User: The target is the IDEAL domain-containing protein from Sporosarcina: MEEEVNLNLGWLSGEKVEVHELIMSTEGPVMVIIIHDISPVANLHVVRLFTLMGEEENNEYFIDMEVDSFSFTNEDTAVEFADRLLTMSALEMLNMMALNKKKHEVGLLH

The starting binder is a nanobody, numbered sequentially along its chain: QVQLVESGGGLVQPGGSLRLSCAASGFTSPLKTLAWFRQAPGKEREGVSWLRIRTGTTTYVDSVKDRFTISRHNANNTVYLQMNMLKPEDTAIYYCAAREFIYSEGTVKIILYWGQGTQVTVSS

Co-folded model of the target and the binder:
């Protein structure tokens, strides 16, 4: 048995990206987690969280809005963080986003 | 052809154990996650456990945590679900699942594959 979703990457299609996971509601995919390698020289891996817009008739979805992003210098750490996003409660997510805002303000990486 | 073949289901008394197996083959890209889902009569399919192949990280829903263990044989794409301390509410069809990501010209096709399932019945 199989189920299929088609995701148009939009502007990300020219970037070095890997789709990590879809976040599903009971009515279909609502968000996507992407790992974006934005600098091969700096070994910088960015976990990006986007909302999706979709046409359920065709199972066709498009990148909508970036909710947040998290930068890592280690690929395995980025992957582990992306997996944790899938299991977080709303409160855990809000706390992490607040901490992430502080790190961006002082230039810290995760 | 992509194939997921579950085995190891059966009838067991409450408090008993079963070990499910899933053999995965025919994928054109490296697998990232292998998972177990279940569907009880009259309910929606729900996730049970996930294994991230790259890191070996395992995840479980709360209702099975500390009772079920997902594991993988490193030499092939065989995943196991060891189920201990089984309860009547664990009665369901258990499905092995995997995702494949196929990139093409600005799009990615995300395919979720499911096996045929194996019945687990917990009853006195």
């Amino acid at each position: 048995m199989e189920e299929e979703v088609n995701l148009n990457l939009g502007w990300l299609s020219g970037e070095k990206v890997e789709v990590h996971e879809l976040i599903m509601s009971t009515e279909g995919p609502v968000m996507v987690i992407i790992i974006h390698d934005i600098s091969p020289v700096a070994n910088l891996h960015v976990v990006r969280l986007f909302t999706l817009m979709g046409e359920e008739e065709n199972n066709e979805y498009f990148i909508d809005m970036e909710v947040d992003s998290f930068s890592f210098t280690n690929e395995d750490t980025a992957v582990e963080f992306a997996d944790r996003l899938l299991t977080m409660s709303a409160l855990e997510m809000l706390n992490m986003m607040a901490l992430n805002k502080k790190k961006h303000e002082v230039g810290l990486l995760h | 052809q992509v194939q997921l073949v579950e085995s190891g289901g059966g009838l067991v008394q409450p408090g008993g154990s079963l070990r499910l197996s899933c053999a995965a083959s025919g994928f054109t890209s490296p697998l990232k996650t292998l998972a177990w889902f279940r569907q009880a009569p009259g309910k929606e399919r729900e996730g049970v456990s996930w294994l991230r192949i790259r890191t070996g990280t395992t995840t479980y829903v709360d209702s099975v945590k500390d009772r079920f263990t997902i594991s993988r044989h490193n030499a092939n794409n065989t995943v196991y679900l060891q189920m201990n301390m089984l309860k009547p509410e664990d009665t369901a069809i258990y499905y092995c699942a995997a995702r494949e990501f196929i990139y093409s010209e600005g799009t990615v096709k995300i395919i979720l594959y499911w096996g045929q399932g194996t019945q687990v019945t917990v009853s006195s």

Model: Every structure and effect described here comes from computational prediction, not measurement.

User: What is the net effect on binding of changing the nanobody's serine 104 to glycine?

Model: No net effect is predicted. Neither serine nor glycine holds a lasting target contact at this CDR3 position, so the side chain seems dispensable. The starting design remains the current lead.

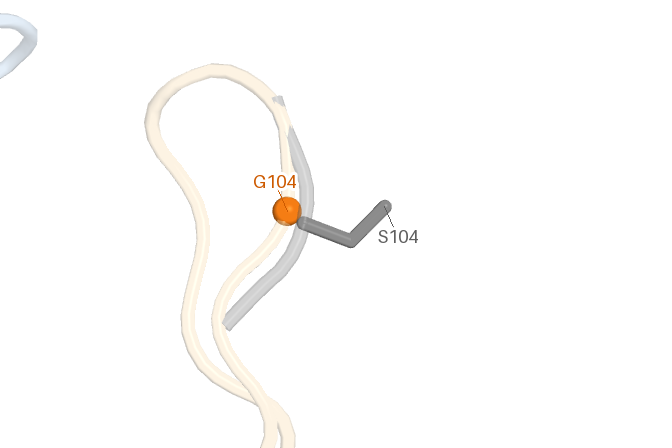
Serine 104 to glycine, with the old side chain gray, the new residue orange and no target residue (blue in other close-ups) near enough to draw. The close-ups each come from a single predicted structure, whose polar contacts are dashed; the discussion ignores those that don't recur across predictions.

User: Any binding benefit from isoleucine 111 to threonine?

Model: No predicted benefit, no harm. In CDR3, Ile111 rests against the target's Glu2, while threonine only grazes Glu2, Glu3 and Glu4. This polar stretch apparently has little need of a hydrophobic partner. The lead stands.

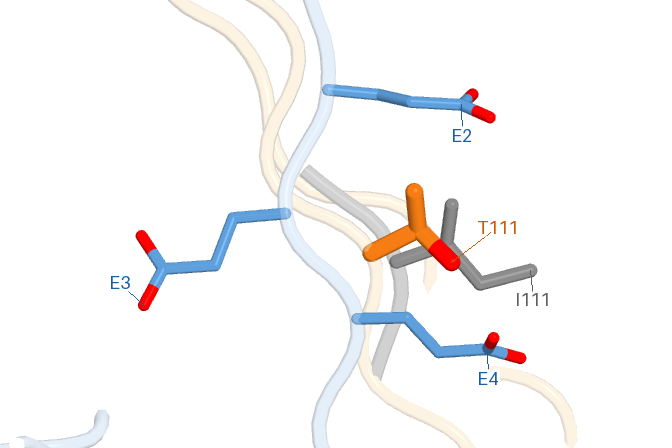
Isoleucine 111 to threonine, beside target Glu2, Glu3 and Glu4.

User: What's the binding outcome of valine 108 to phenylalanine?

Model: A large predicted reduction, so valine stays. Val108, in CDR3, lies against the target's Leu7 and pairs with it through a backbone hydrogen bond. The variant cannot be placed reliably, so its contacts are unknown, but a ring may be too bulky for that strand pairing.

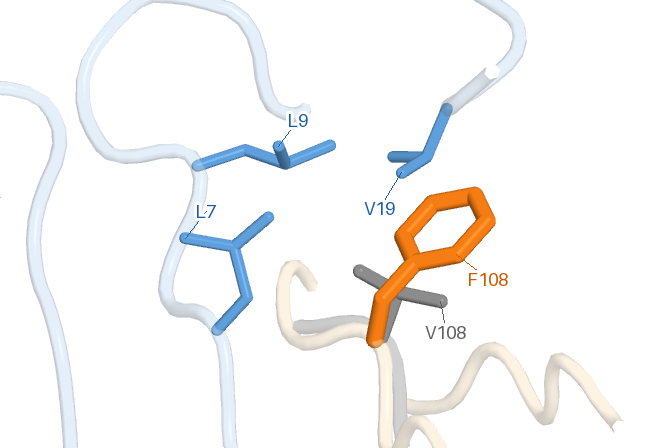
Valine 108 to phenylalanine, with target Leu7, Leu9 and Val19.

User: Would you keep or drop the tyrosine 103 to phenylalanine variant?

Model: Drop it; predicted binding suffers. Tyr103, in CDR3, hydrogen-bonds to the backbone of the target's Val19, and phenylalanine lacks the hydroxyl for that. This is a plausible cause, though the variant's position on the target is too uncertain to confirm it.

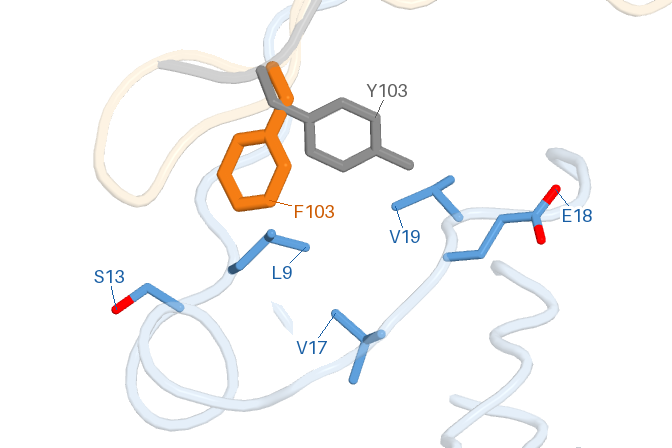
Tyrosine 103 to phenylalanine, near target Val17, Glu18 and Val19.

User: Is binding enhanced by combining threonine 33 to serine, lysine 109 to threonine and isoleucine 111 to threonine?

Model: No, it is essentially unaltered in the prediction. In CDR1, position 33 loses its faint touch on the target's Glu21. In CDR3, Thr109 gives up lysine's salt bridge to target Glu4 but hydrogen-bonds to Asn6, perhaps compensating, and Thr111 still meets Glu2. The lead is unchanged.

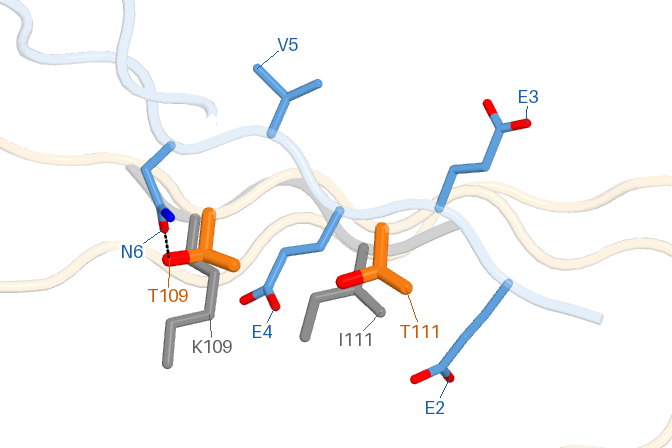
Lysine 109 to threonine and isoleucine 111 to threonine, along target Glu2 through Asn6.

User: Does isoleucine 110 to leucine leave binding increased, decreased or unchanged?

Model: Unchanged, as modelled. Both CDR3 residues make a backbone hydrogen bond with the target's Val5 and nestle against Leu7 and Leu22. This hydrophobic patch seems to accept either shape. Isoleucine stays.

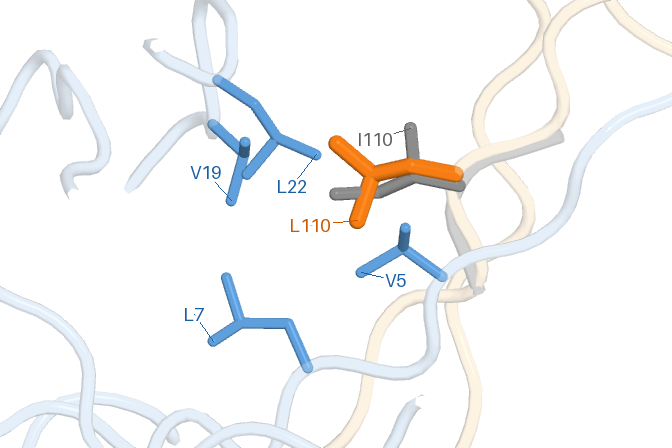
Isoleucine 110 to leucine, among target Val5, Leu7, Val19 and Leu22.

User: What is the net effect of lysine 32 to alanine, phenylalanine 101 to leucine and leucine 112 to arginine together?

Model: A net gain in predicted binding, making this the current lead. Ala32, in CDR1, loses lysine's salt bridge to the target's Glu18, which the binder's Arg54 takes over. In CDR3, Leu101 keeps phenylalanine's contact with target Val19 but not His20. Arg112 retains the backbone bond to target Glu3 and adds a salt bridge to Glu21. Positive charge suits this acidic surface, but no single substitution can be credited.

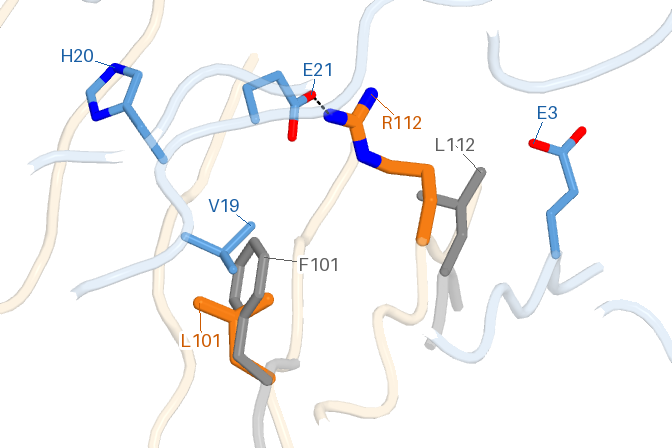
Leucine 112 to arginine and phenylalanine 101 to leucine, with target Glu3, Val19, His20 and Glu21.

User: Any benefit from isoleucine 110 to phenylalanine?

Model: Neither benefit nor harm is expected. The ring keeps isoleucine's contacts with the target's Val5, Leu7, Val19 and Leu22 and also reaches Glu21. Other contacts shuffle, with the binder's Leu101 leaving Val19, so gains and losses may cancel. The lead stands.

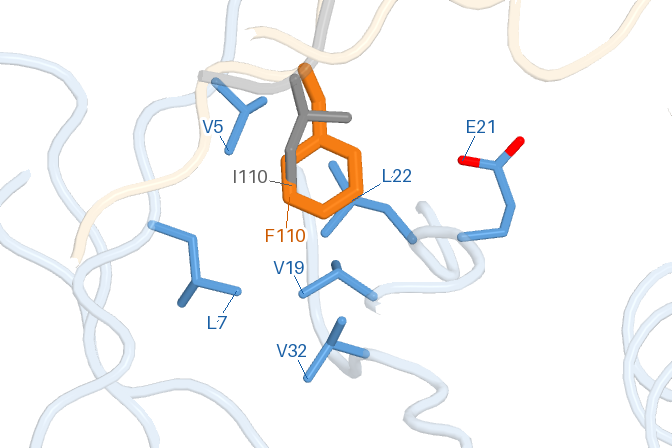
Isoleucine 110 to phenylalanine, with target Leu7, Val19, Glu21 and Leu22.

User: What's the outcome of combining tryptophan 50 to glutamate, glycine 106 to tyrosine and isoleucine 110 to tyrosine?

Model: A steep reduction in predicted binding, so none is kept. In CDR2, Trp50 lies against the target's Leu86 and Thr87; glutamate loses that and brings negative charge near Glu21. In CDR3, Tyr106 preserves glycine's backbone bond to target Leu9, while Tyr110 hydrogen-bonds to Glu21 but leaves Leu7 and Val19. Repulsion and lost hydrophobic contact are both plausible, and their shares cannot be separated.

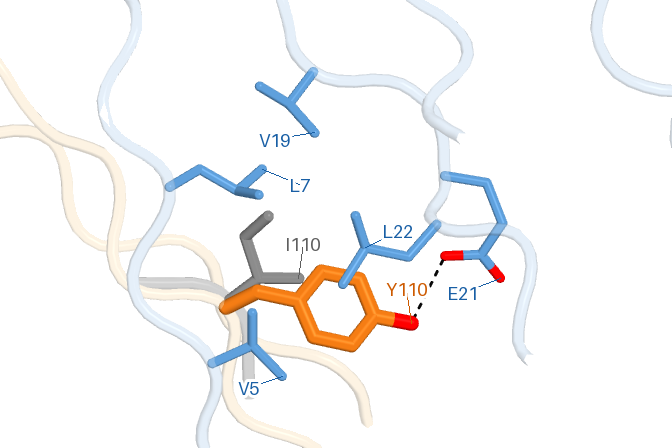
Isoleucine 110 to tyrosine, with target Leu7, Val19, Glu21 and Leu22.

User: Would you keep or drop threonine 33 to serine on its own?

Model: Keep it; predicted binding improves, and this becomes the current lead. Neither residue has a persistent target contact here, so the contacts don't explain the gain. Its earlier appearance, with other substitutions and a different lead, brought no net change.

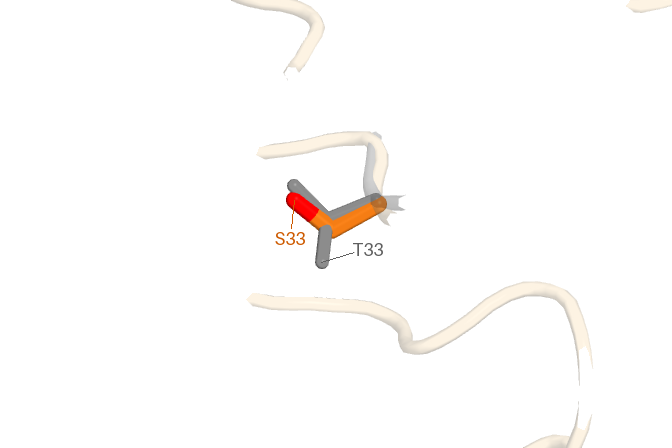
Threonine 33 to serine, with no target residue close enough to draw.

User: Is binding enhanced by tryptophan 50 to methionine?

Model: No, it is predicted to diminish, so tryptophan stays. Methionine fails to hold the target's Leu86 and Thr87, and the binder's Thr59 loses its hydrogen bond to Asp83. With glutamate also losing these contacts, the broad ring seems important for reaching that helix.

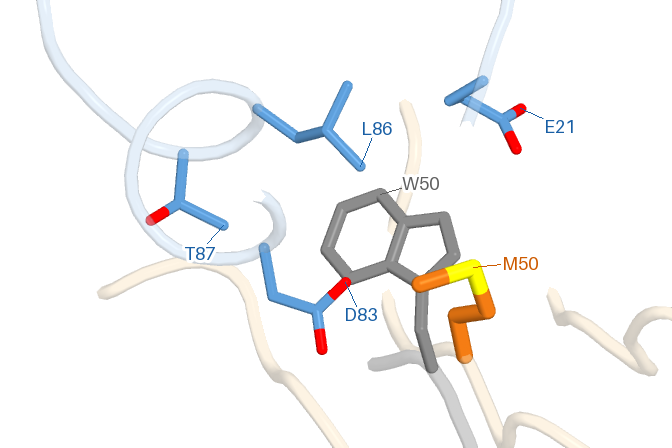
Tryptophan 50 to methionine, with target Glu21, Asp83, Leu86 and Thr87.

User: How would you classify the effect of threonine 55 to asparagine?

Model: Predicted binding is decreased, so it is dropped. This CDR2 position only skims the target, at Asp76 and Val79 before and Glu75 and Asp76 after. The cost may be indirect: the binder's Arg52 abandons target His20 and Asp83 for Glu18 and Glu75.

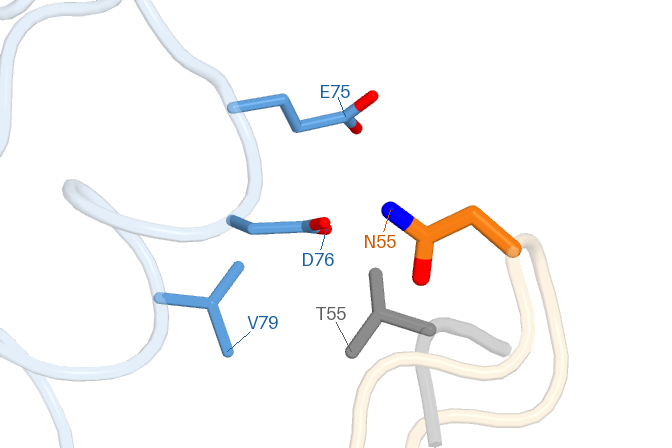
Threonine 55 to asparagine, near target Glu75, Asp76 and Val79.

User: What is the net effect of threonine 57 to valine, isoleucine 110 to valine and tyrosine 113 to lysine?

Model: No net effect is computed, and the lead stands. In CDR2, Val57 adds the target's Asp76 to threonine's contacts with Val79 and Glu80. In CDR3, the shorter Val110 keeps target Val5 and Leu22 but loses Leu7, and Lys113 lies along Glu2 as tyrosine does. Small effects could be offsetting one another.

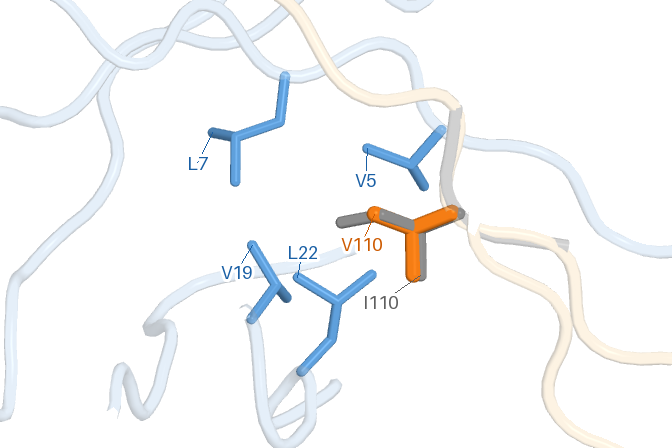
Isoleucine 110 to valine, with target Val5, Leu7, Val19 and Leu22.

User: Any binding benefit from tyrosine 113 to alanine?

Model: None. It's a major predicted liability, so tyrosine stays. Alanine loses the close contact with the target's Glu2, only brushing it and Met1, and the binder's Arg52 again shifts toward Glu18. Since lysine is tolerated in combination, reach may matter more here than an aromatic ring.

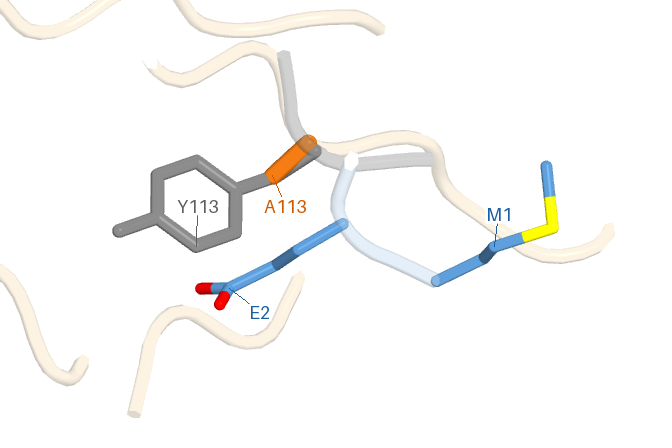
Tyrosine 113 to alanine, beside target Met1 and Glu2.

User: What's the binding outcome of arginine 99 to leucine?

Model: A predicted improvement, giving a new current lead. This CDR3 position trades a salt bridge with the target's Glu21 for close contact with Glu21 and Leu22. The binder's Ser33 now hydrogen-bonds to Glu21, while framework Phe37 and Arg45 engage target Met24 and Ser25, respectively. With Arg112 also available to pair with Glu21, a hydrophobic side chain is probably more useful than another charge.

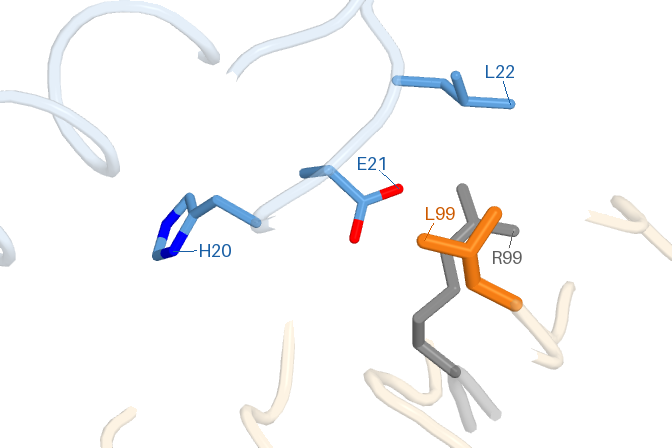
Arginine 99 to leucine, with target His20, Glu21 and Leu22.

User: Would you keep or drop leucine 99 to phenylalanine?

Model: Drop it; predicted binding suffers badly. The nanobody sits differently on the target, with the ring against Leu22, Met24 and Pro29 instead of Glu21 and Leu22. The original arrangement may lack room for a rigid ring.

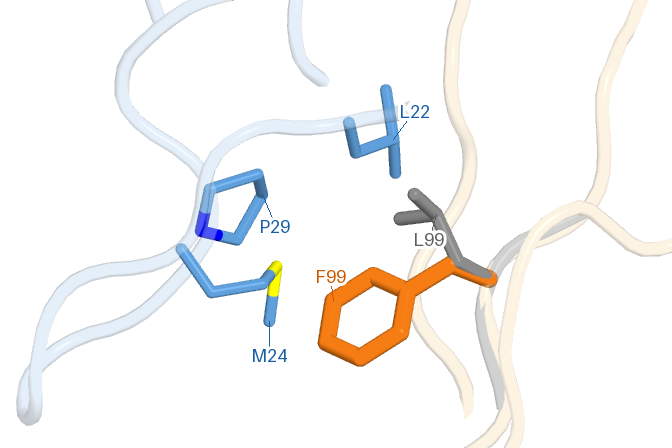
Leucine 99 to phenylalanine, with the old binder laid onto the new pose near target Leu22, Met24 and Pro29.

User: Is binding enhanced by serine 33 to methionine, lysine 109 to arginine and tyrosine 113 to phenylalanine together?

Model: No, the prediction has it diminished, so the lead stands. Met33 loses serine's hydrogen bond to the target's Glu21. Arg109 keeps the salt bridge to target Glu4 but not lysine's snug fit, and Phe113 still meets Glu2. The framework contacts with target Met24, Ser25 and Thr26 also go. Met33 is a reasonable suspect, but it is not isolated.

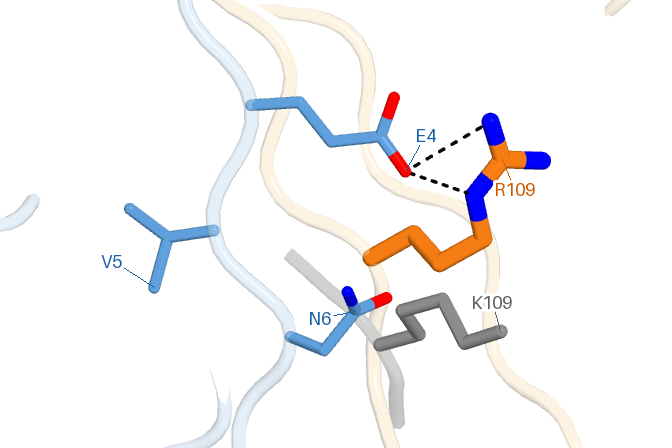
Lysine 109 to arginine, with target Glu4, Val5 and Asn6.

User: Which design comes out best overall?

Model: The one carrying lysine 32 to alanine, threonine 33 to serine, arginine 99 to leucine, phenylalanine 101 to leucine and leucine 112 to arginine. It is predicted to bind far better than the start, with a confidently modelled interface: QVQLVESGGGLVQPGGSLRLSCAASGFTSPLASLAWFRQAPGKEREGVSWLRIRTGTTTYVDSVKDRFTISRHNANNTVYLQMNMLKPEDTAIYYCAALELIYSEGTVKIIRYWGQGTQVTVSS

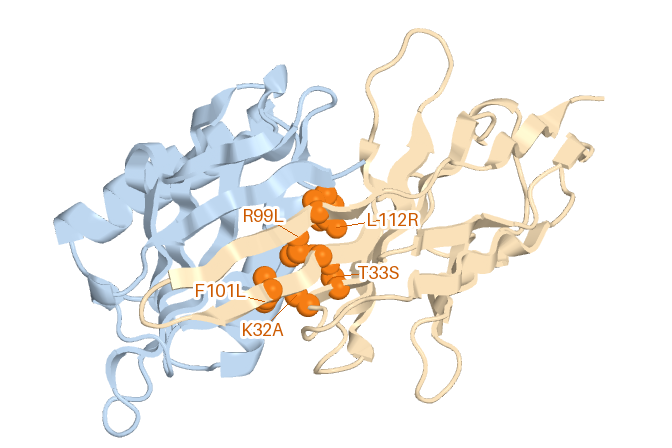
The final complex, with the target pale blue, the binder pale orange and side chains that differ from the start as orange spheres.

User: What does this target want from a binder?

Model: The predictions favor a CDR3 that pairs like a strand with the target's N-terminus, through the backbones of binder Gly106, Val108, Ile110 and Arg112 and on into framework Trp114. Facing the target's Leu7, Val19 and Leu22, they favor hydrophobic side chains of suitable size: valine at binder position 108, leucine at 99, and isoleucine, leucine or phenylalanine at 110. They also favor Tyr103's hydroxyl, Trp50's broad ring and a long side chain at 113.

The target's Glu21 is met by the binder's Ser33, Arg52 and Arg112, and its Glu18 and Glu4 by Arg54 and Lys109, although not every salt bridge proves worth keeping. Binder positions 104 and 111 look permissive. The predictions argue against phenylalanine at 99, 103 or 108, alanine at 113, asparagine at 55, replacing Trp50 and, less certainly, placing negative charge near target Glu21.